Designing a minibinder against LSm1

The target is U6 snRNA-associated Sm-like protein LSm1.

Target sequence: MNYMPGTASLIEDIDKKHLVLLRDGRTLIGFLRSIDQFANLVLHQTVERIHVGKKYGDIPRGIFVVRGENVVLLGEIDLEKESDTPLQQVSIEEILEEQRVEQQTKLEAEKLKVQALKDRGLSIPRADTLDEY

Starting binder sequence: SMSIRKAKKAIEIFIEAAVKLGPSYDLMRRSLEKWYKEAKDYDKMSKEEKFQFLPALNFALIILQTKHSKDPKMKPKLKKAARLLEELFDEVAQ

This is the structural model for those sequences.
Amino acid sequence: MNYMPGTASLIEDIDKKHLVLLRDGRTLIGFLRSIDQFANLVLHQTVERIHVGKKYGDIPRGIFVVRGENVVLLGEIDLEKESDTPLQQVSIEEILEEQRVEQQTKLEAEKLKVQALKDRGLSIPRADTLDEY
Amino acid sequence: SMSIRKAKKAIEIFIEAAVKLGPSYDLMRRSLEKWYKEAKDYDKMSKEEKFQFLPALNFALIILQTKHSKDPKMKPKLKKAARLLEELFDEVAQ
């Protein structure tokens, strides 16, 4: 991991709110409080942003440590200037329900695809057998 | 396709904006360049893949609008990119 020019910029950004996109797809927003010698970031007042379709919701995480090697995107944001985003913020309760509905819709669509293949006499892997592939 | 052209145009604007900010934004520039290559296959992405791809671009927009909020040349380009992203989100949400 080589982060040298970005690391120098991060020192200047201490105590500013940052958006962090991680390799596993998680999105964090918090105040950058420190950077250690291994490029680990410490964020305070951190929320994890969950996206479903055009909606998002924020889960409070408090103090969060991010390994620099997992960072895909990082930068200062100004919440007062987020007006151009095409996404709609909703409550944590609503975003979790949207996530549940999306997962149920995926399960039903997969179930219909599996049944359609069985009706044609095609074999498909079952979910309980996929671990051995 | 029209959707591929929209995605590539938005990313081109983001790359221009990131380059203008200098080497401290090289991580963002590299991520954007990777996503530019991936945009060639945008029409082949599933709905789920598009809803992973488009929010990442929206994060770049938010950061770049913050850093270019007082730049009279980049500000309208970033507003154009925002409209392109909105159109792409609308297409996927149908």

All structures and effects on binding described here come from computation, not experiment.

The first trial swaps Leu27→Lys in the binder's second helix, where the leucine rests against target Tyr3, Val71 and Val72. The variant ranks lower, so the starting design remains the current lead. The lysine hydrogen bonds to the backbone of target Gly68 and Val71, and binder Gln65 loses its packing against target Asp84. The new polar bonds probably do not repay the loss of a hydrophobic fit.

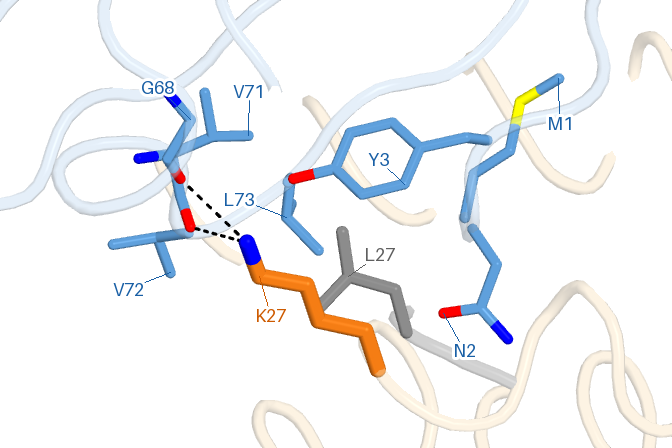
Leu27→Lys near target Tyr3, Gly68, Val71 and Val72, with the old side chain gray, the new one orange and target residues blue. In every panel, a dashed line is a polar contact in that particular model; the text goes by what most predictions agree on, which may be fewer bonds.

Trial 2 pairs Glu48→Tyr with Gln65→His in the binder's third helix. Glu48 has no stable partner, while Gln65 lies against target Asp84 and hydrogen bonds to it. The pair is predicted to impair binding and is dropped. Tyr48 reaches target Glu102, but His65 only grazes target Ser83. Losing the Asp84 bond may be the cost, though the two swaps cannot be judged separately.

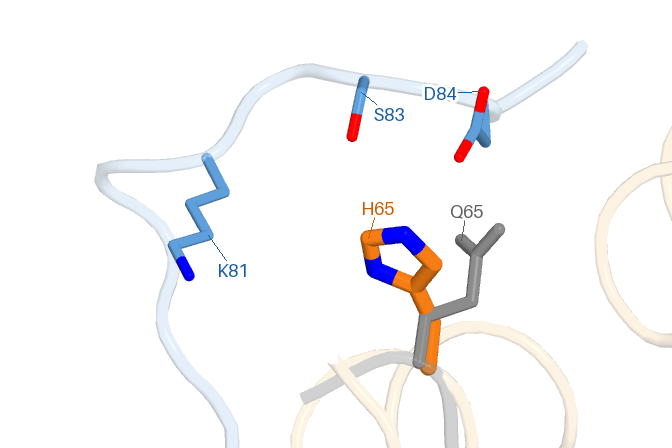
Gln65→His beside target Lys81, Ser83 and Asp84.

Trial 3 makes Asn58→Val and Leu61→Ile in the same helix. Asn58 hydrogen bonds to target Thr85, and Leu61 brushes target Asp84. The result is a large predicted loss, and neither swap is kept. The variant cannot be placed reliably on the target. Valine cannot make asparagine's hydrogen bond, and both new residues are beta-branched, which suits a helix poorly, so either effect could contribute.

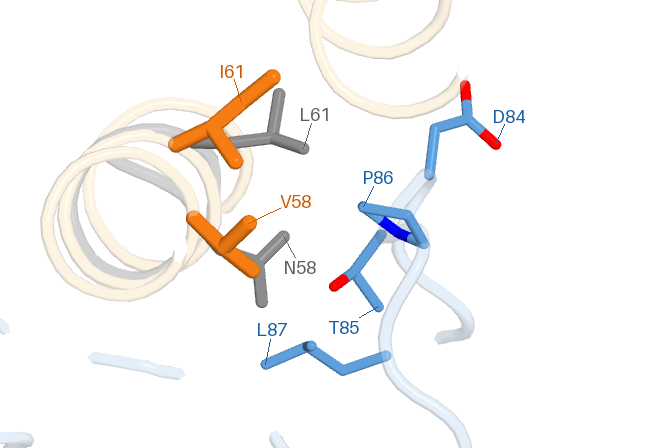
Asn58→Val and Leu61→Ile with target Asp84, Thr85, Pro86 and Leu87.

In trial 4, Leu85→Lys changes a residue in the binder's fourth helix that lightly touches target Pro86. This is expected to reduce affinity, and the current lead stands. Lys85 finds no lasting partner, and binder Gln65 loses both its hydrogen bond and its packing with target Asp84. The leucine may help hold the binder's helices in position, a job a charged side chain would do less well.

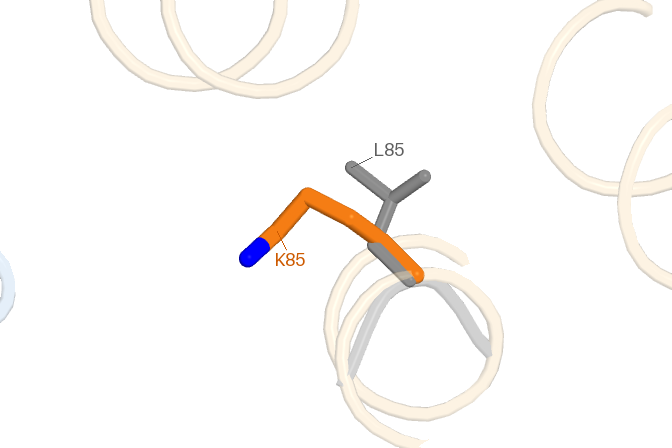
Leu85→Lys, with the old binder superimposed on the new pose.

Trial 5 swaps Ile62→Met in the third helix, where the isoleucine sits against target Ile77. It ranks higher and becomes the current lead. Met62 keeps Ile77 and also reaches target Leu19 and Glu82, while binder Thr66 gains packing against target Glu76. A longer, flexible nonpolar side chain probably fills this space more completely.

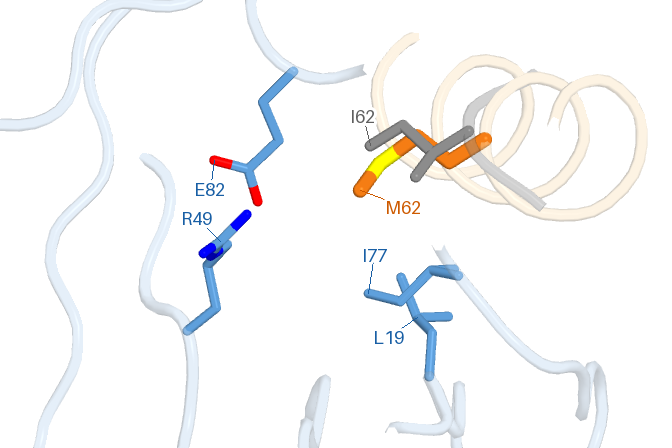
Ile62→Met among target Leu19, Arg49, Ile77 and Glu82.

Trial 6 combines Pro55→Lys and Gln65→Arg, both in the third helix. Pro55 lies against target His51, and Gln65 now only skims target Asp84. The pair is predicted to improve binding, and both swaps join Met62 in the current lead. Lys55 retains the His51 contact and hydrogen bonds to the backbone of target Gly25, while Arg65 forms a salt bridge with Asp84. Binder Glu48 meanwhile trades its salt bridge with target Lys106 for a place beside the like-charged target Glu102. The new polar contacts, or the removal of a proline from a helix, may outweigh that trade, but neither swap can take the credit alone.

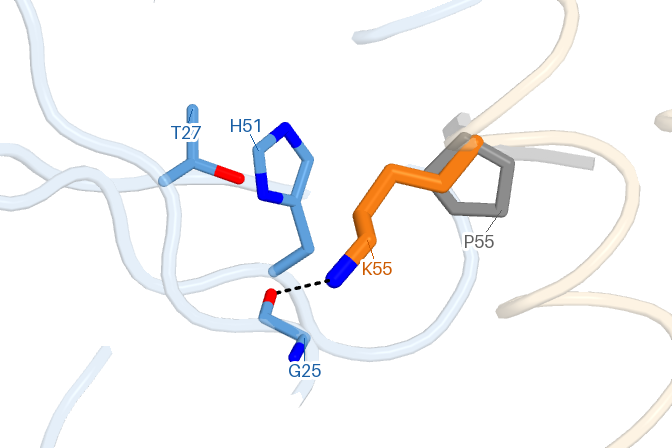
Pro55→Lys next to target Gly25, Thr27 and His51.

Trial 7 makes Ser69→Arg in a binder loop, where the serine has no regular contact with the target. Predicted binding is essentially unchanged, so the serine stays. The arginine finds no partner either, which suggests that this position lies outside the useful interface.

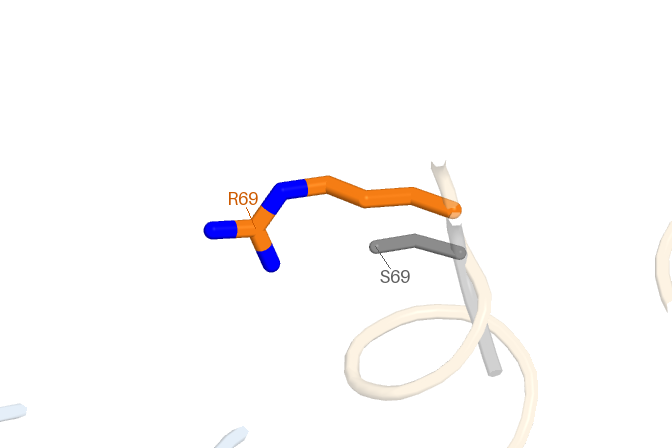
Ser69→Arg, with no target residue near enough to draw.

In trial 8, Phe51→Tyr adds a hydroxyl to a third-helix ring that leans on target Gly53 and Lys54. The variant ranks about level with the current lead and is not adopted. Tyrosine keeps the same packing. Binder Glu48 and Gln52 gain hydrogen bonds to the backbone of target Gly53 and His51, respectively, while binder Ala93 loses touch with target Lys54. Either ring seems adequate, and the surrounding changes bring no clear net benefit.

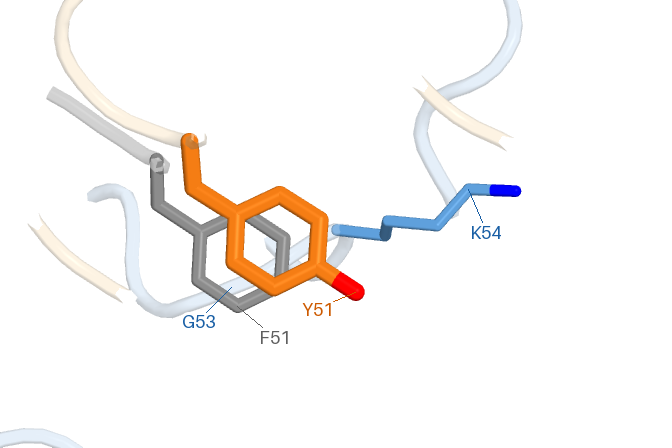
Phe51→Tyr beside target Gly53 and Lys54.

Trial 9 joins Arg65→Asn in the third helix with Ala82→Lys in the fourth. Arg65 has its salt bridge to target Asp84, and Ala82 makes no steady contact in the current lead. The predicted effect is neutral, and the pair is set aside. Asn65 lets go of the target, but Lys82 settles against Asp84 and hydrogen bonds to its backbone, and binder Glu48 regains its salt bridge with target Lys106. These gains may offset the lost arginine contact.

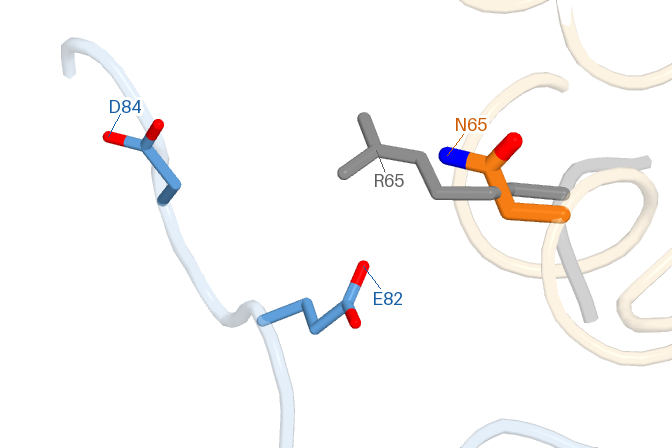
Arg65→Asn near target Glu82 and Asp84.

Trial 10 introduces Ile63→Tyr in the third helix and Phe89→Trp in the fourth. Ile63 lies over target Gly75, and Phe89 nestles against target Lys54, Pro86 and Leu87. The variant ranks far lower and is discarded. No trustworthy bound arrangement emerges, so its contacts are unknown. Both replacements are bulkier and may crowd closely fitted sites, but either one could be responsible.

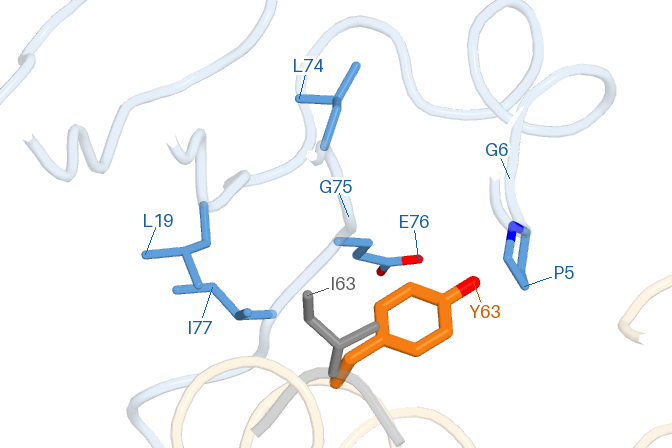
Ile63→Tyr with target Leu19, Leu74, Gly75 and their neighbours.

In trial 11, Met62→Glu replaces the binder side chain that covers target Leu19 and Ile77. This gives a predicted loss, so methionine is retained. Glu62 makes no sustained contact with the target. Together with the earlier change from isoleucine, this suggests that the patch rewards both reach and nonpolar character, and offers a carboxylate little in return for shedding water.

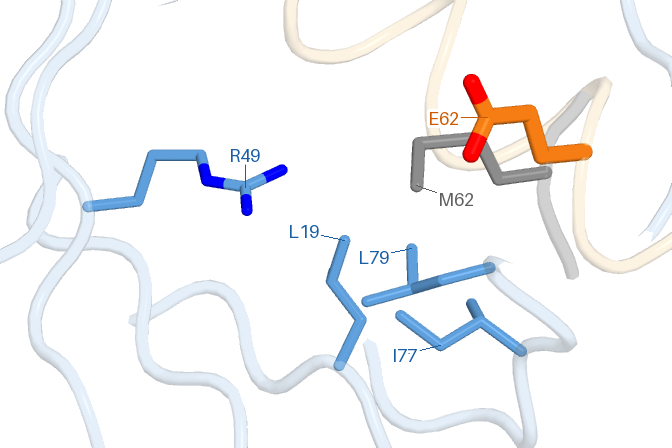
Met62→Glu among target Leu19, Arg49, Ile77 and Leu79.

Trial 12 makes Phe51→Asn and Lys67→Tyr, toward opposite ends of the third helix. Phe51 rests on target Gly53 and Lys54, and Lys67 forms a salt bridge with target Glu76. Together they are expected to reduce affinity sharply, and the current lead is unchanged. The modelled complex is too uncertain to read. Removing an aromatic contact and a charge pair at once may loosen the helix's hold, though the share of each is unknown.

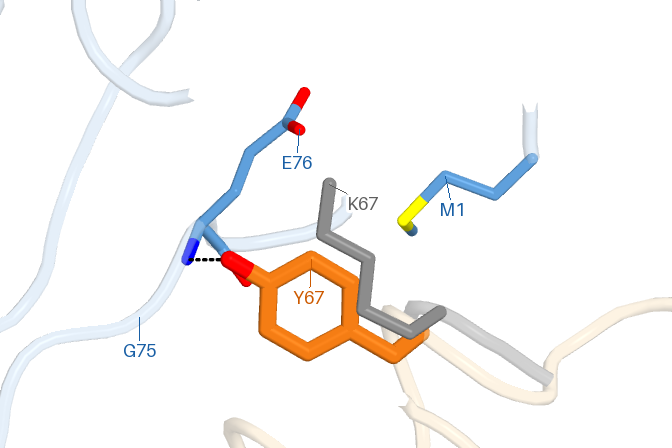
Lys67→Tyr near target Met1, Gly75 and Glu76.

Trial 13 swaps Phe59→Asp in the middle of the third helix, where the ring contacts Leu19, Leu21, Thr27 and His51 on the target's strands. The swap is expected to enhance affinity and enters the current lead. Asp59 stays against Leu19 and Thr27 and hydrogen bonds to the threonine. Binder Lys55 also gains a hydrogen bond to target Thr27, and binder Ile63 now meets target Leu19. Giving up a large hydrophobic contact is often costly, but here polar bonding around Thr27, perhaps with a closer fit nearby, appears to more than compensate.

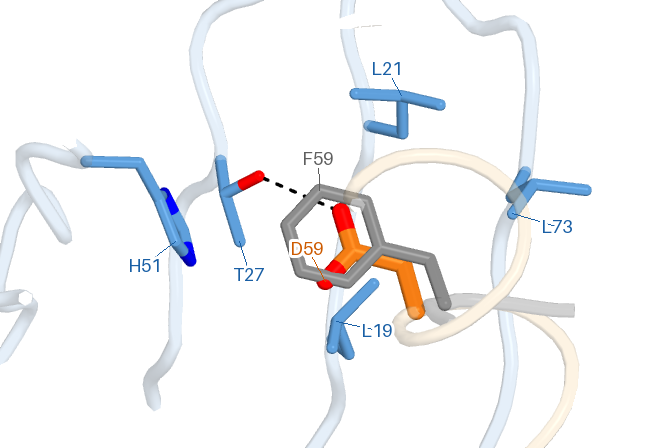
Phe59→Asp facing target Leu19, Leu21, Thr27 and His51.

In trial 14, Lys55→Thr shortens the binder residue that lies against target His51 and hydrogen bonds to target Thr27 and the backbone of Gly25. The ranking hardly moves, and lysine stays. Thr55 keeps only the His51 contact. The lysine's hydrogen bonds therefore seem dispensable, at least with Asp59 present, which argues for caution in crediting them with the gain in trial 6.

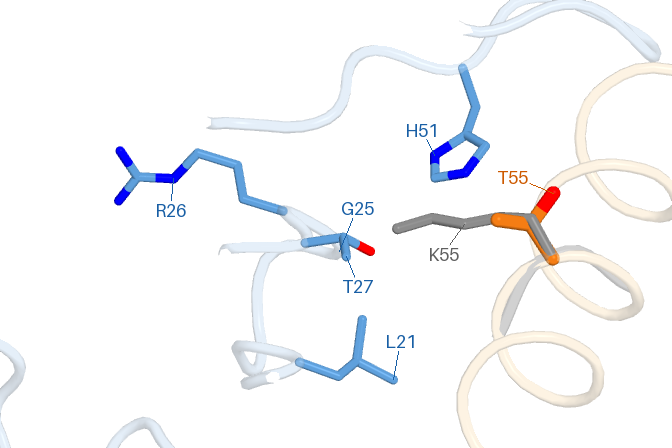
Lys55→Thr with target Gly25, Arg26, Thr27 and His51.

Trial 15 makes Ala56→Val at a third-helix position just within reach of target Leu21 and Leu73. No appreciable change in affinity is predicted, so alanine is kept. Valine makes fuller contact with Leu21, but the extra packing may be too small to matter or may be offset by its weaker preference for a helix.

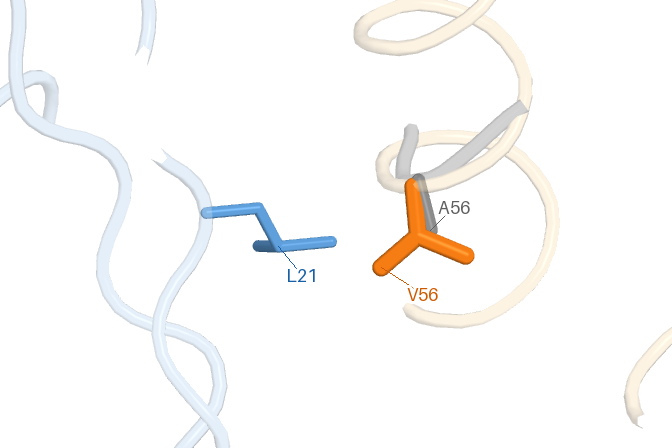
Ala56→Val beside target Leu21.

Trial 16 pairs Ile63→Gln with Arg65→Lys in the third helix. Ile63 sits against target Leu19, Leu74 and Gly75, while Arg65 now has only a glancing contact with target Asp84. The pair is predicted to impair binding severely and is rejected. There is no dependable bound structure to inspect. Placing a polar amide on a nonpolar patch seems a likelier cause than exchanging one positive residue for another, although the trial does not separate them.

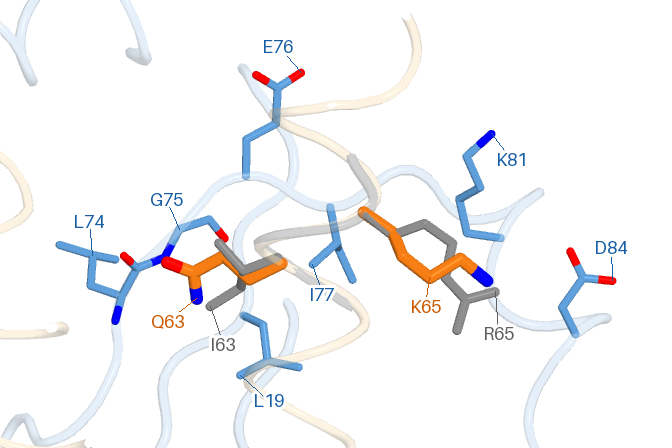
Ile63→Gln and Arg65→Lys, overlaid on the earlier design's pose, near target Leu19, Leu74, Gly75 and Asp84.

The best design overall is the one from trial 13, carrying Pro55→Lys, Phe59→Asp, Ile62→Met and Gln65→Arg. It ranks far higher than the starting design, and its interface is predicted with confidence.

Final binder sequence: SMSIRKAKKAIEIFIEAAVKLGPSYDLMRRSLEKWYKEAKDYDKMSKEEKFQFLKALNDALMILRTKHSKDPKMKPKLKKAARLLEELFDEVAQ

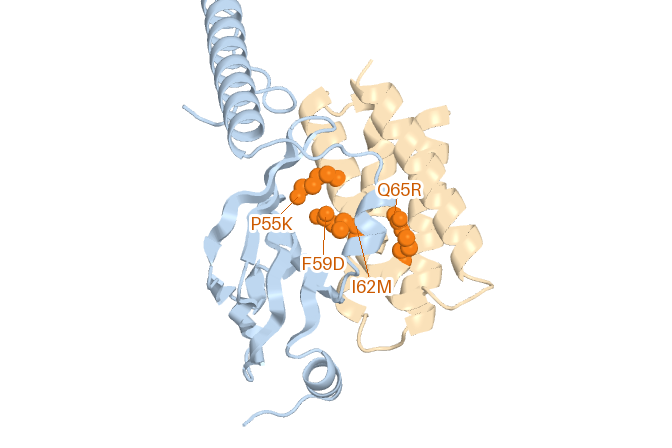
The final complex, with the target pale blue, the binder pale orange and side chains that differ from the start as orange spheres.

Against LSm1, the predictions favor nonpolar side chains over the hydrophobic parts of the target's strands. Binder Leu27, Met28 and Trp35 together cover target Leu21 and Val71 to Leu73, with binder Ser31 bonding to the backbone of Val72. Of these binder positions, only 27 is tested. Binder position 62 does best with methionine spanning target Leu19 and Ile77, and binder Ile63 looks worth preserving, though its evidence comes from paired swaps. Facing target Thr27, position 59 favors a hydrogen-bonding aspartate over phenylalanine, while position 55 accepts lysine or threonine against target His51.

Around the target's loops, the favored design has an aromatic ring at binder position 51 against target Gly53, binder Thr66 bonded to the backbone of target Asp78, binder Phe89 against target Lys54, Pro86 and Leu87, and binder Asp90 paired with that same lysine. The predictions argue against lysine at binder positions 27 and 85 and glutamate at 62. They most strongly disfavor the paired swaps that enlarge positions 63 and 89, make 63 polar while changing 65, put beta-branched residues at 58 and 61, or remove both the ring at 51 and the charge at 67.